The nanobody covers a patch of a carbohydrate sulfotransferase from Tigriopus californicus made up of a short strand, the loops on either side of it and neighboring helices. Hydrophobic side chains lie there among acidic ones and exposed backbone groups.

Target sequence: MLDLSRRAEELPENAFKMIFVRHPLKRLVSAYVEKFVKTQEKNFIQPLKEFIRNQNAETLEINFPIFIKFVIHEMQRYRLSYGTHHWIPYTSLCQICQTRLDFIGHLETLNEDAELLIELFPKLKKFIPTKRNNISDQTLHNTALHNDPNQTQNYFSQLDNKTRQDLLLIYKLDCSIFGYDCNEFW

Starting nanobody: QVQLVESGGGLVQTGGSLRLSCAASGRLTRSAIIGWFRQAPGKEREFVSSIIWGSGDTFYANSVKGRFTISRDNAKNTVYLQMNSLKAEDTAVYYCAASYTYGASLNNPEEYHYWGQGTQVTVSS

Co-folded model of the target and the binder:
Amino acid sequence: MLDLSRRAEELPENAFKMIFVRHPLKRLVSAYVEKFVKTQEKNFIQPLKEFIRNQNAETLEINFPIFIKFVIHEMQRYRLSYGTHHWIPYTSLCQICQTRLDFIGHLETLNEDAELLIELFPKLKKFIPTKRNNISDQTLHNTALHNDPNQTQNYFSQLDNKTRQDLLLIYKLDCSIFGYDCNEFW
Amino acid sequence: QVQLVESGGGLVQTGGSLRLSCAASGRLTRSAIIGWFRQAPGKEREFVSSIIWGSGDTFYANSVKGRFTISRDNAKNTVYLQMNSLKAEDTAVYYCAASYTYGASLNNPEEYHYWGQGTQVTVSS
């Protein structure tokens, strides 16, 4: 994933800057599933378990609502953990609000956005694969880039209203700037 | 290739209302910014209002806050500017513009990639 925060400080003022993003809430689900359901690497797990202990919980079981409360806690307290860059809003990680982005693309419409990018900036054509070589768009996009909307809704439906409101406030700027409806999964 | 066509301009008395439309033909991305600018004779184009296409978030120049409302209809690929409580100083050619760039100064016309031909709004006493 592109990390604009470290690069923005080192870039010339006139450098061309672009990002390709996906829905912030889908990004959250993907991070949860990959790090806390599938791989469960100790460096991701231990900070979350410490958070759970501090909540006076009866168990240390990890679930999606507790992960989201952990994310909210990190952002409200600015307490970064090992894996925070996988789920934190892009506008909180990078100095995106302090820099210009010449182009914003969306992984949900990758081929169409790549065509627009070439139309706006024709000199970039030699660096961008042709869309006609992407015959298996479903294979590349469905397995890696586009989560099932029903799966995403199933995760967010678990959140109580306070947790939902706190989460949406934290991601408000990402949702606005990147043009996503972050209420669509309720 | 986005083409923008403004409509709804005309002659109106002070205190009246007009609704401008900006129909886009072609593709608007989720993060596209659609802006209204205006230009009075002998003056530079000035920012009026803008909206982020996908999120619906809106922005206004101080001179029009509370009087003008920008909105969009996704199904019609159209942006509207509802102008109420019109004043003589609102007389101008109104332009619709589109940008795919995010930056600190999207009030600057140079940040917009596509422009409509403009529609005249004249406010008389």

Numbering runs sequentially along each chain, without an antibody scheme. Every structure and effect here is computed, and none has been confirmed by experiment.

At the start, the binder's CDR1 lies across target Ile104, His106 and Asp113, while CDR2 meets target Ser176 and Gly179. CDR3 runs along target residues 100 to 102 and reaches Leu116 and Leu120. This design is the first running best.

Asparagine in place of Ser31, with glycine in place of Tyr100, is predicted to weaken binding greatly. Binder Ser31 originally packs on target Ile104 and Phe178, and binder Tyr100 covers target Leu116 and Leu120. Glycine has no side chain to cover the leucines, a plausible cost, but the variant has no reliable pose to check this against.

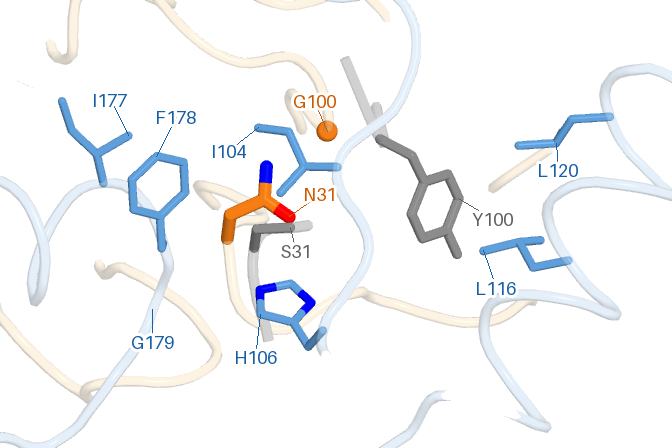
Asparagine at binder 31 and glycine at 100 near target Ile104, Leu116, Leu120 and Phe178, with old side chains gray, new ones orange and target residues blue. The close-ups each come from a single predicted structure, whose polar contacts are dashed; only those that persist from model to model count as bonds in the text.

The variant with aspartate in place of Ser55 and asparagine in place of Tyr100 is expected to lose much of its affinity. Its placement is uncertain. The mutations remove the serine that hydrogen-bonds to the backbone of target Ser176 and offer a polar amide to the target's leucines, and either could hurt.

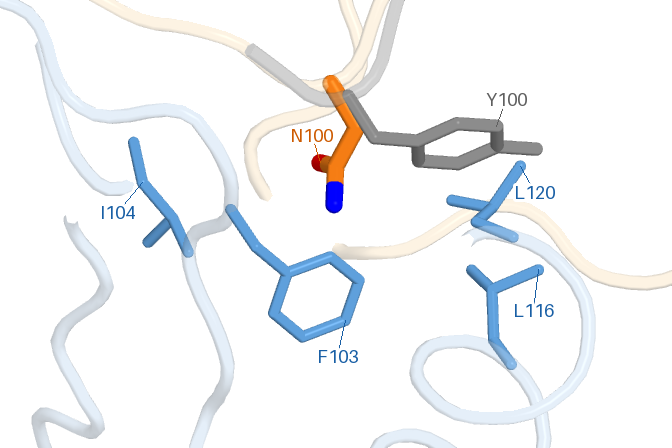
Asparagine at binder 100 near target Leu116 and Leu120.

Relative to the running best, lysine in place of Arg30 and valine in place of Ser31 seem to strongly disfavor the modelled complex. The original pair lies against target Ile104, His106 and residues 178 to 180. Lysine keeps the charge and valine might suit hydrophobic neighbors, so without a trustworthy pose the loss is unexplained.

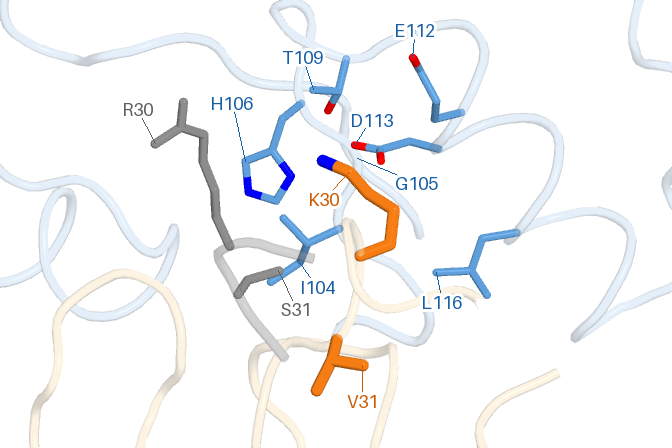
Lysine at binder 30 and valine at 31, laid onto the earlier pose near target Ile104 and His106.

Threonine in place of Arg27, with aspartate in place of both Tyr102 and Tyr114, sharply weakens predicted binding. No convincing pose emerges. Binder Arg27 had a salt bridge to target Asp113, and the tyrosines rested on target Ile177 and Leu120, hydrophobic partners that probably suit carboxylates poorly.

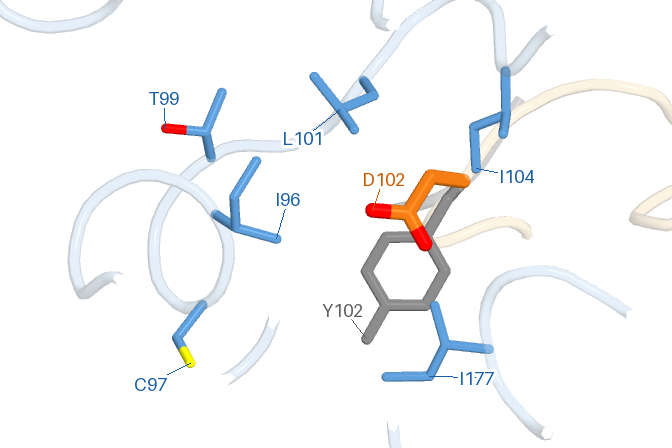
Aspartate at binder 102 near target Leu101 and Ile177.

The design with serine in place of Asp57, arginine in place of Gly103 and serine in place of Asn107 is predicted to gain affinity. It becomes the running best. Binder Ser57 keeps the hydrogen bond to target Ser176, and Ser107 makes no lasting contact. Binder Arg103 forms a salt bridge with target Asp102 and packs on target Arg100 despite their like charges. Binder Ala104 settles against target Thr99, while binder Glu111 loses its salt bridge to target Arg100. The closer CDR3 fit may help, but no mutation is isolated.

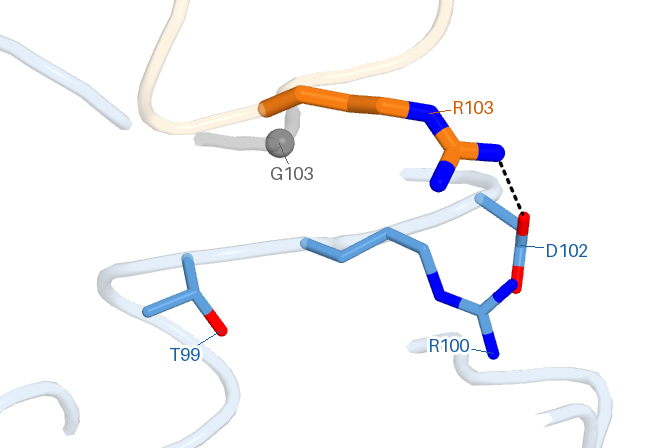
Arginine at binder 103 beside target Thr99, Arg100 and Asp102.

Aspartate in place of Thr29 and lysine in place of Arg103 appear to disfavor the computed complex. The aspartate brings negative charge close to target Asp113. The lysine loses the bridge to target Asp102 yet stays near target Arg100, so both positions may suffer repulsion.

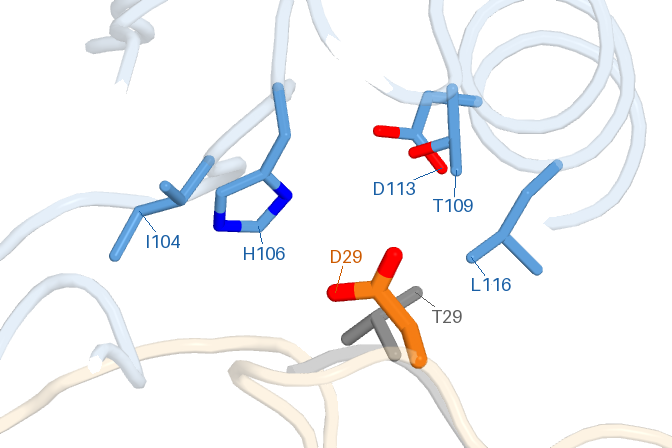
Aspartate at binder 29 near target Asp113 and Leu116.

Glycine in place of Leu106, with aspartate in place of Glu111, strengthens predicted binding. Both are carried forward. Neither position touches the target steadily, before or after. Binder Arg103 gains a hydrogen bond to the backbone of target Leu101 and binder Ala104 leaves target Thr99, suggesting an indirect effect on CDR3's shape.

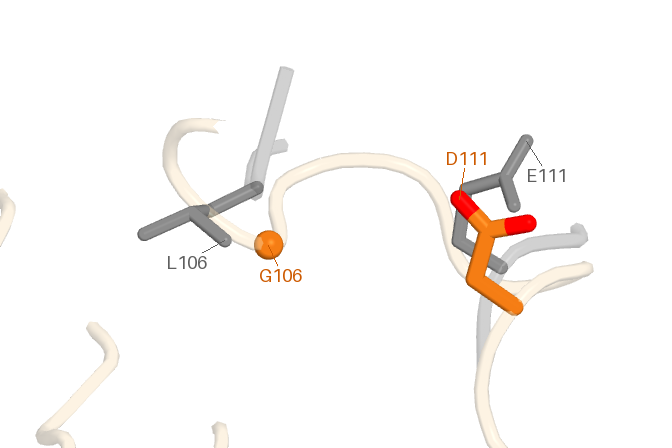
Glycine at binder 106 and aspartate at 111, with no target residue close enough to draw.

The variant with leucine in place of Arg27, arginine in place of Ser57 and threonine in place of Tyr100 is expected to lose a great deal of affinity. Leucine packs on target Glu112 but gives up the hydrogen bond to target Thr109 and the salt bridge to target Asp113. Binder Arg57 still bonds to target Ser176, and Thr100 still meets the target's leucines, though with a smaller side chain. The lost polar anchor is a reasonable suspect.

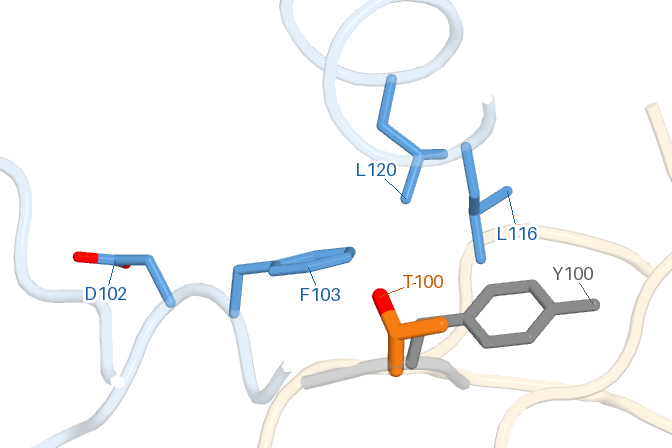
Threonine at binder 100 near target Leu116 and Leu120.

Against the running best, arginine in place of Tyr102 and glycine in place of Arg103 seem to disfavor the modelled complex. Binder 102 keeps its backbone bond to target Leu101, but now lays a charged side chain against target Leu101, Ile104 and Ile177. Glycine gives up binder Arg103's contacts, including the bridge to target Asp102. Either could account for the loss.

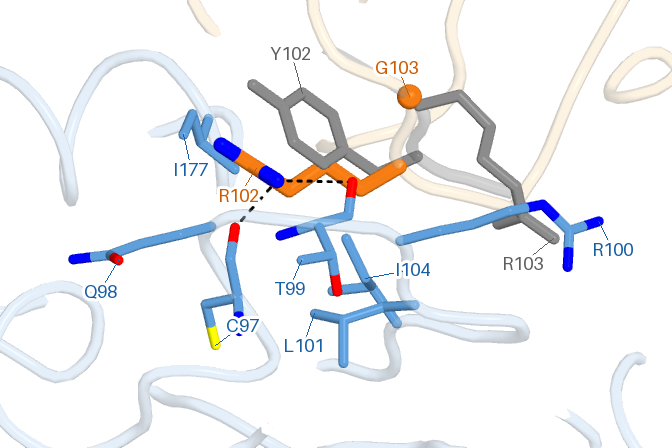
Arginine at binder 102 and glycine at 103 near target Arg100, Leu101 and Ile177.

Proline in place of Ile52, with glycine in place of Ser57, is predicted to weaken binding. Binder Ile52 only grazed the target, and proline makes no steady contact. Glycine cannot keep the side-chain hydrogen bond to target Ser176, and binder Ser55 also lets go of target Ser176 and Gly179, so CDR2 appears to loosen as a whole.

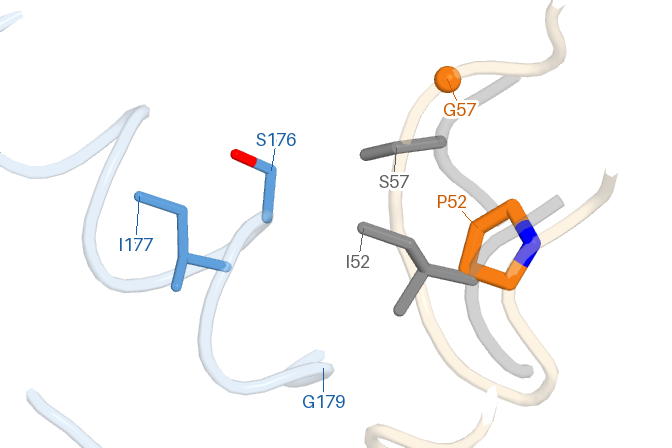
Proline at binder 52 and glycine at 57 near target Ser176, Ile177 and Gly179.

The design with asparagine in place of Arg30 and tyrosine in place of Arg103 should lose affinity, by prediction. Asparagine trades packing on target Tyr180 for a hydrogen bond to the backbone of target Gly179. Tyrosine merely brushes target Thr99 and Arg100, and the arginine's lost polar contacts may outweigh the new bond.

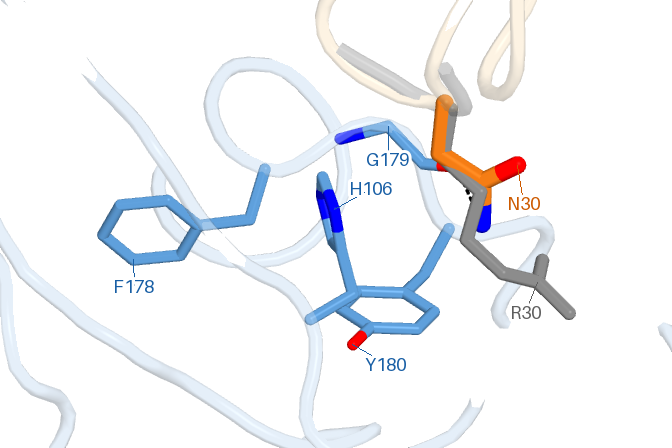
Asparagine at binder 30 near target His106, Gly179 and Tyr180.

Proline in place of Arg30 and leucine in place of Asn108 seem to favor formation of the computed complex. This becomes the running best. Proline still packs on target His106 and Gly179, though not Tyr180, and leucine stays clear of the target. Binder Ala104 returns to target Thr99, while binder Arg103 loses its packing, hydrogen bond and salt bridge, so that bridge is apparently dispensable. The contacts hardly explain the gain; proline may stiffen CDR1.

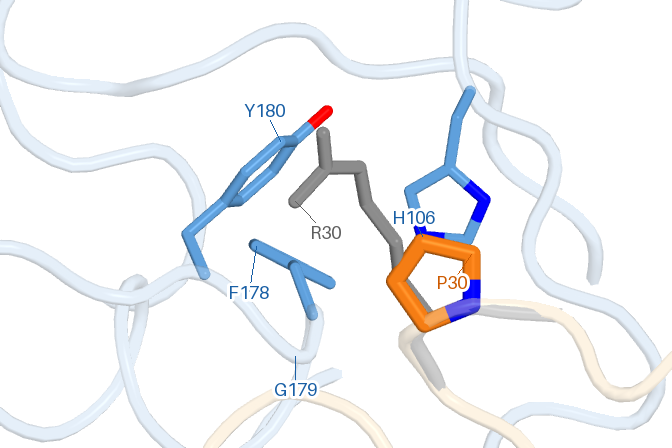
Proline at binder 30 near target His106 and Gly179.

Glycine in place of Ser55, with phenylalanine in place of Tyr102, weakens predicted binding. Phenylalanine keeps the backbone bond to target Leu101 and the packing on target Ile177, and adds target Gln98 and Thr99. Binder positions 55 and 57 both lose their hydrogen bonds to target Ser176, making CDR2 the likelier cause.

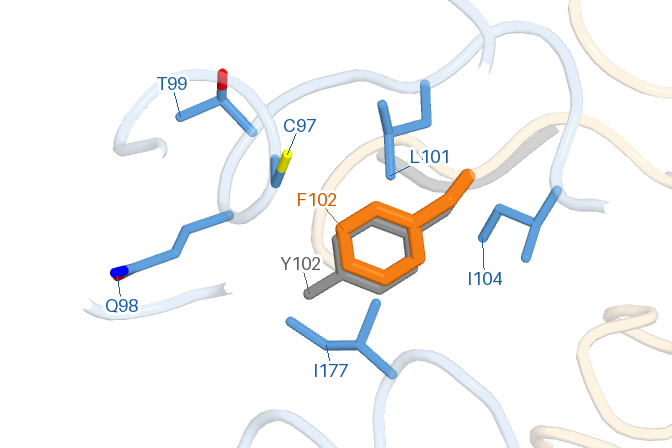
Phenylalanine at binder 102 near target Thr99, Leu101 and Ile177.

The variant with glutamate in place of Pro30, phenylalanine in place of Ser55 and glutamine in place of Arg103 is expected to lose affinity heavily. It cannot be placed with confidence. Larger side chains may fit poorly where binder Pro30 and Ser55 both met target Gly179, though that is conjecture.

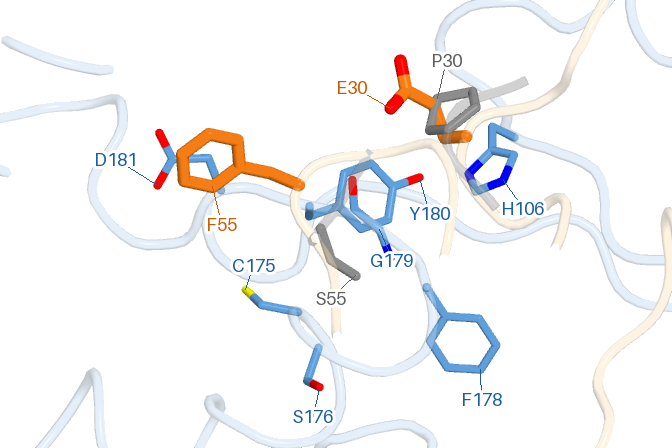
Glutamate at binder 30 and phenylalanine at 55 near target His106, Ser176 and Gly179.

Compared with the running best, isoleucine in place of Thr29, aspartate in place of Ser55 and phenylalanine in place of Tyr100 appear to strongly disfavor the modelled complex. Isoleucine gains packing on target Phe103, His106 and Leu116, and phenylalanine keeps the leucine contacts. Aspartate, however, only skims the target, and neither it nor binder Ser57 bonds to target Ser176. Added hydrophobic contact apparently does not compensate.

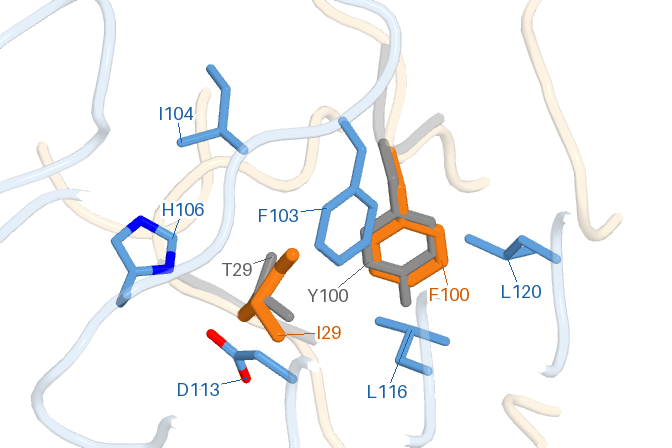
Isoleucine at binder 29 and phenylalanine at 100 near target Phe103, His106, Leu116 and Leu120.

Glutamine in place of Pro30, with proline in place of Ser57, is predicted to weaken binding considerably. Glutamine adds hydrogen bonds to the backbone of target Phe178 and Gly179. Proline has no hydroxyl to offer target Ser176, binder Ser55 loses that residue too, and binder Thr101 loses its bond to target Asp102. These losses seem to dominate.

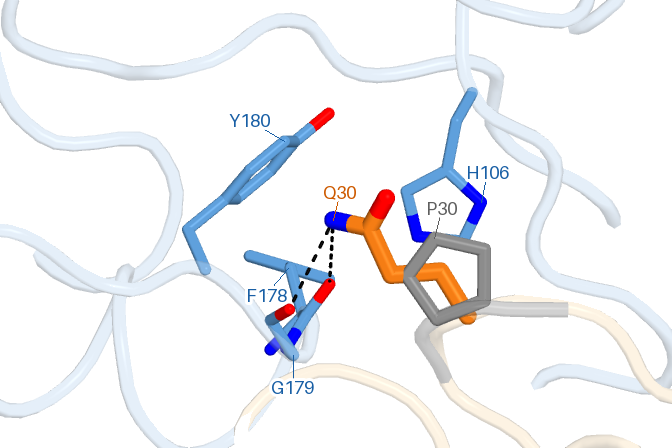
Glutamine at binder 30 near target His106, Phe178 and Gly179.

The design with methionine in place of Gly54 and serine in place of Thr101 is expected to lose affinity. Methionine packs on target Gly179, which glycine only grazed, and serine keeps threonine's packing and hydrogen bond at target Asp102. With further contacts gained elsewhere, the interface offers no clear explanation.

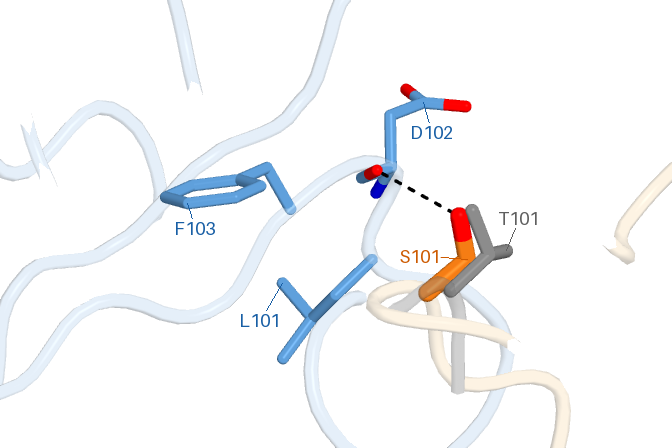
Serine at binder 101 near target Leu101, Asp102 and Phe103.

The best design overall carries Pro30, Ser57, Arg103, Gly106, Ser107, Leu108 and Asp111. It has a confidently modelled interface and is predicted to bind far better than the start.

Final nanobody: QVQLVESGGGLVQTGGSLRLSCAASGRLTPSAIIGWFRQAPGKEREFVSSIIWGSGSTFYANSVKGRFTISRDNAKNTVYLQMNSLKAEDTAVYYCAASYTYRASGSLPEDYHYWGQGTQVTVSS

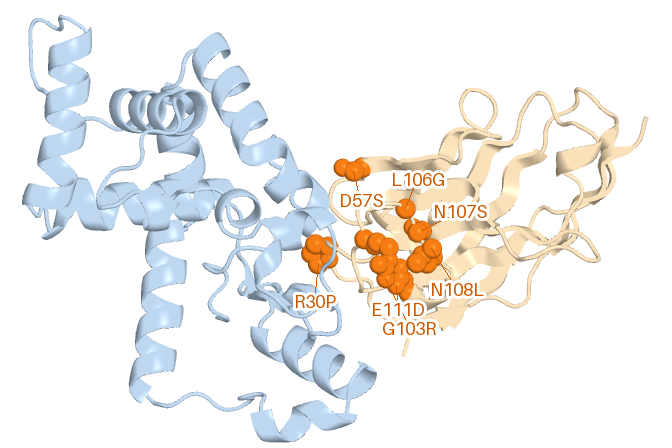
The final complex, with the target pale blue, the binder pale orange and side chains that differ from the start as orange spheres.

Although mutations were never tested singly, the predictions favor some consistent features. In CDR2, they favor serines at binder 55 and 57, hydrogen-bonded to target Ser176; every design that loses those bonds fares worse. In CDR1, they favor Arg27 paired with target Asp113 and Thr109, a compact proline at 30 against target His106 and Gly179, and a small serine at 31 against target Ile104 and Phe178.

In CDR3, they favor aromatic cover for hydrophobic spots: Tyr100 on target Leu116 and Leu120, His113 and Tyr114 on target Leu120, and Tyr102 on target Ile177. Binder Thr101, Tyr102 and Ala104 hydrogen-bond to the backbone of target Asp102, Leu101 and Thr99, respectively. Every design replacing Arg103 does worse, although its salt bridge does not persist, and CDR3 positions away from the target may matter indirectly.

The predictions argue against acid near target Asp113, charged or small polar groups in place of the tyrosines, and extra contacts gained at the cost of the hold on target Ser176.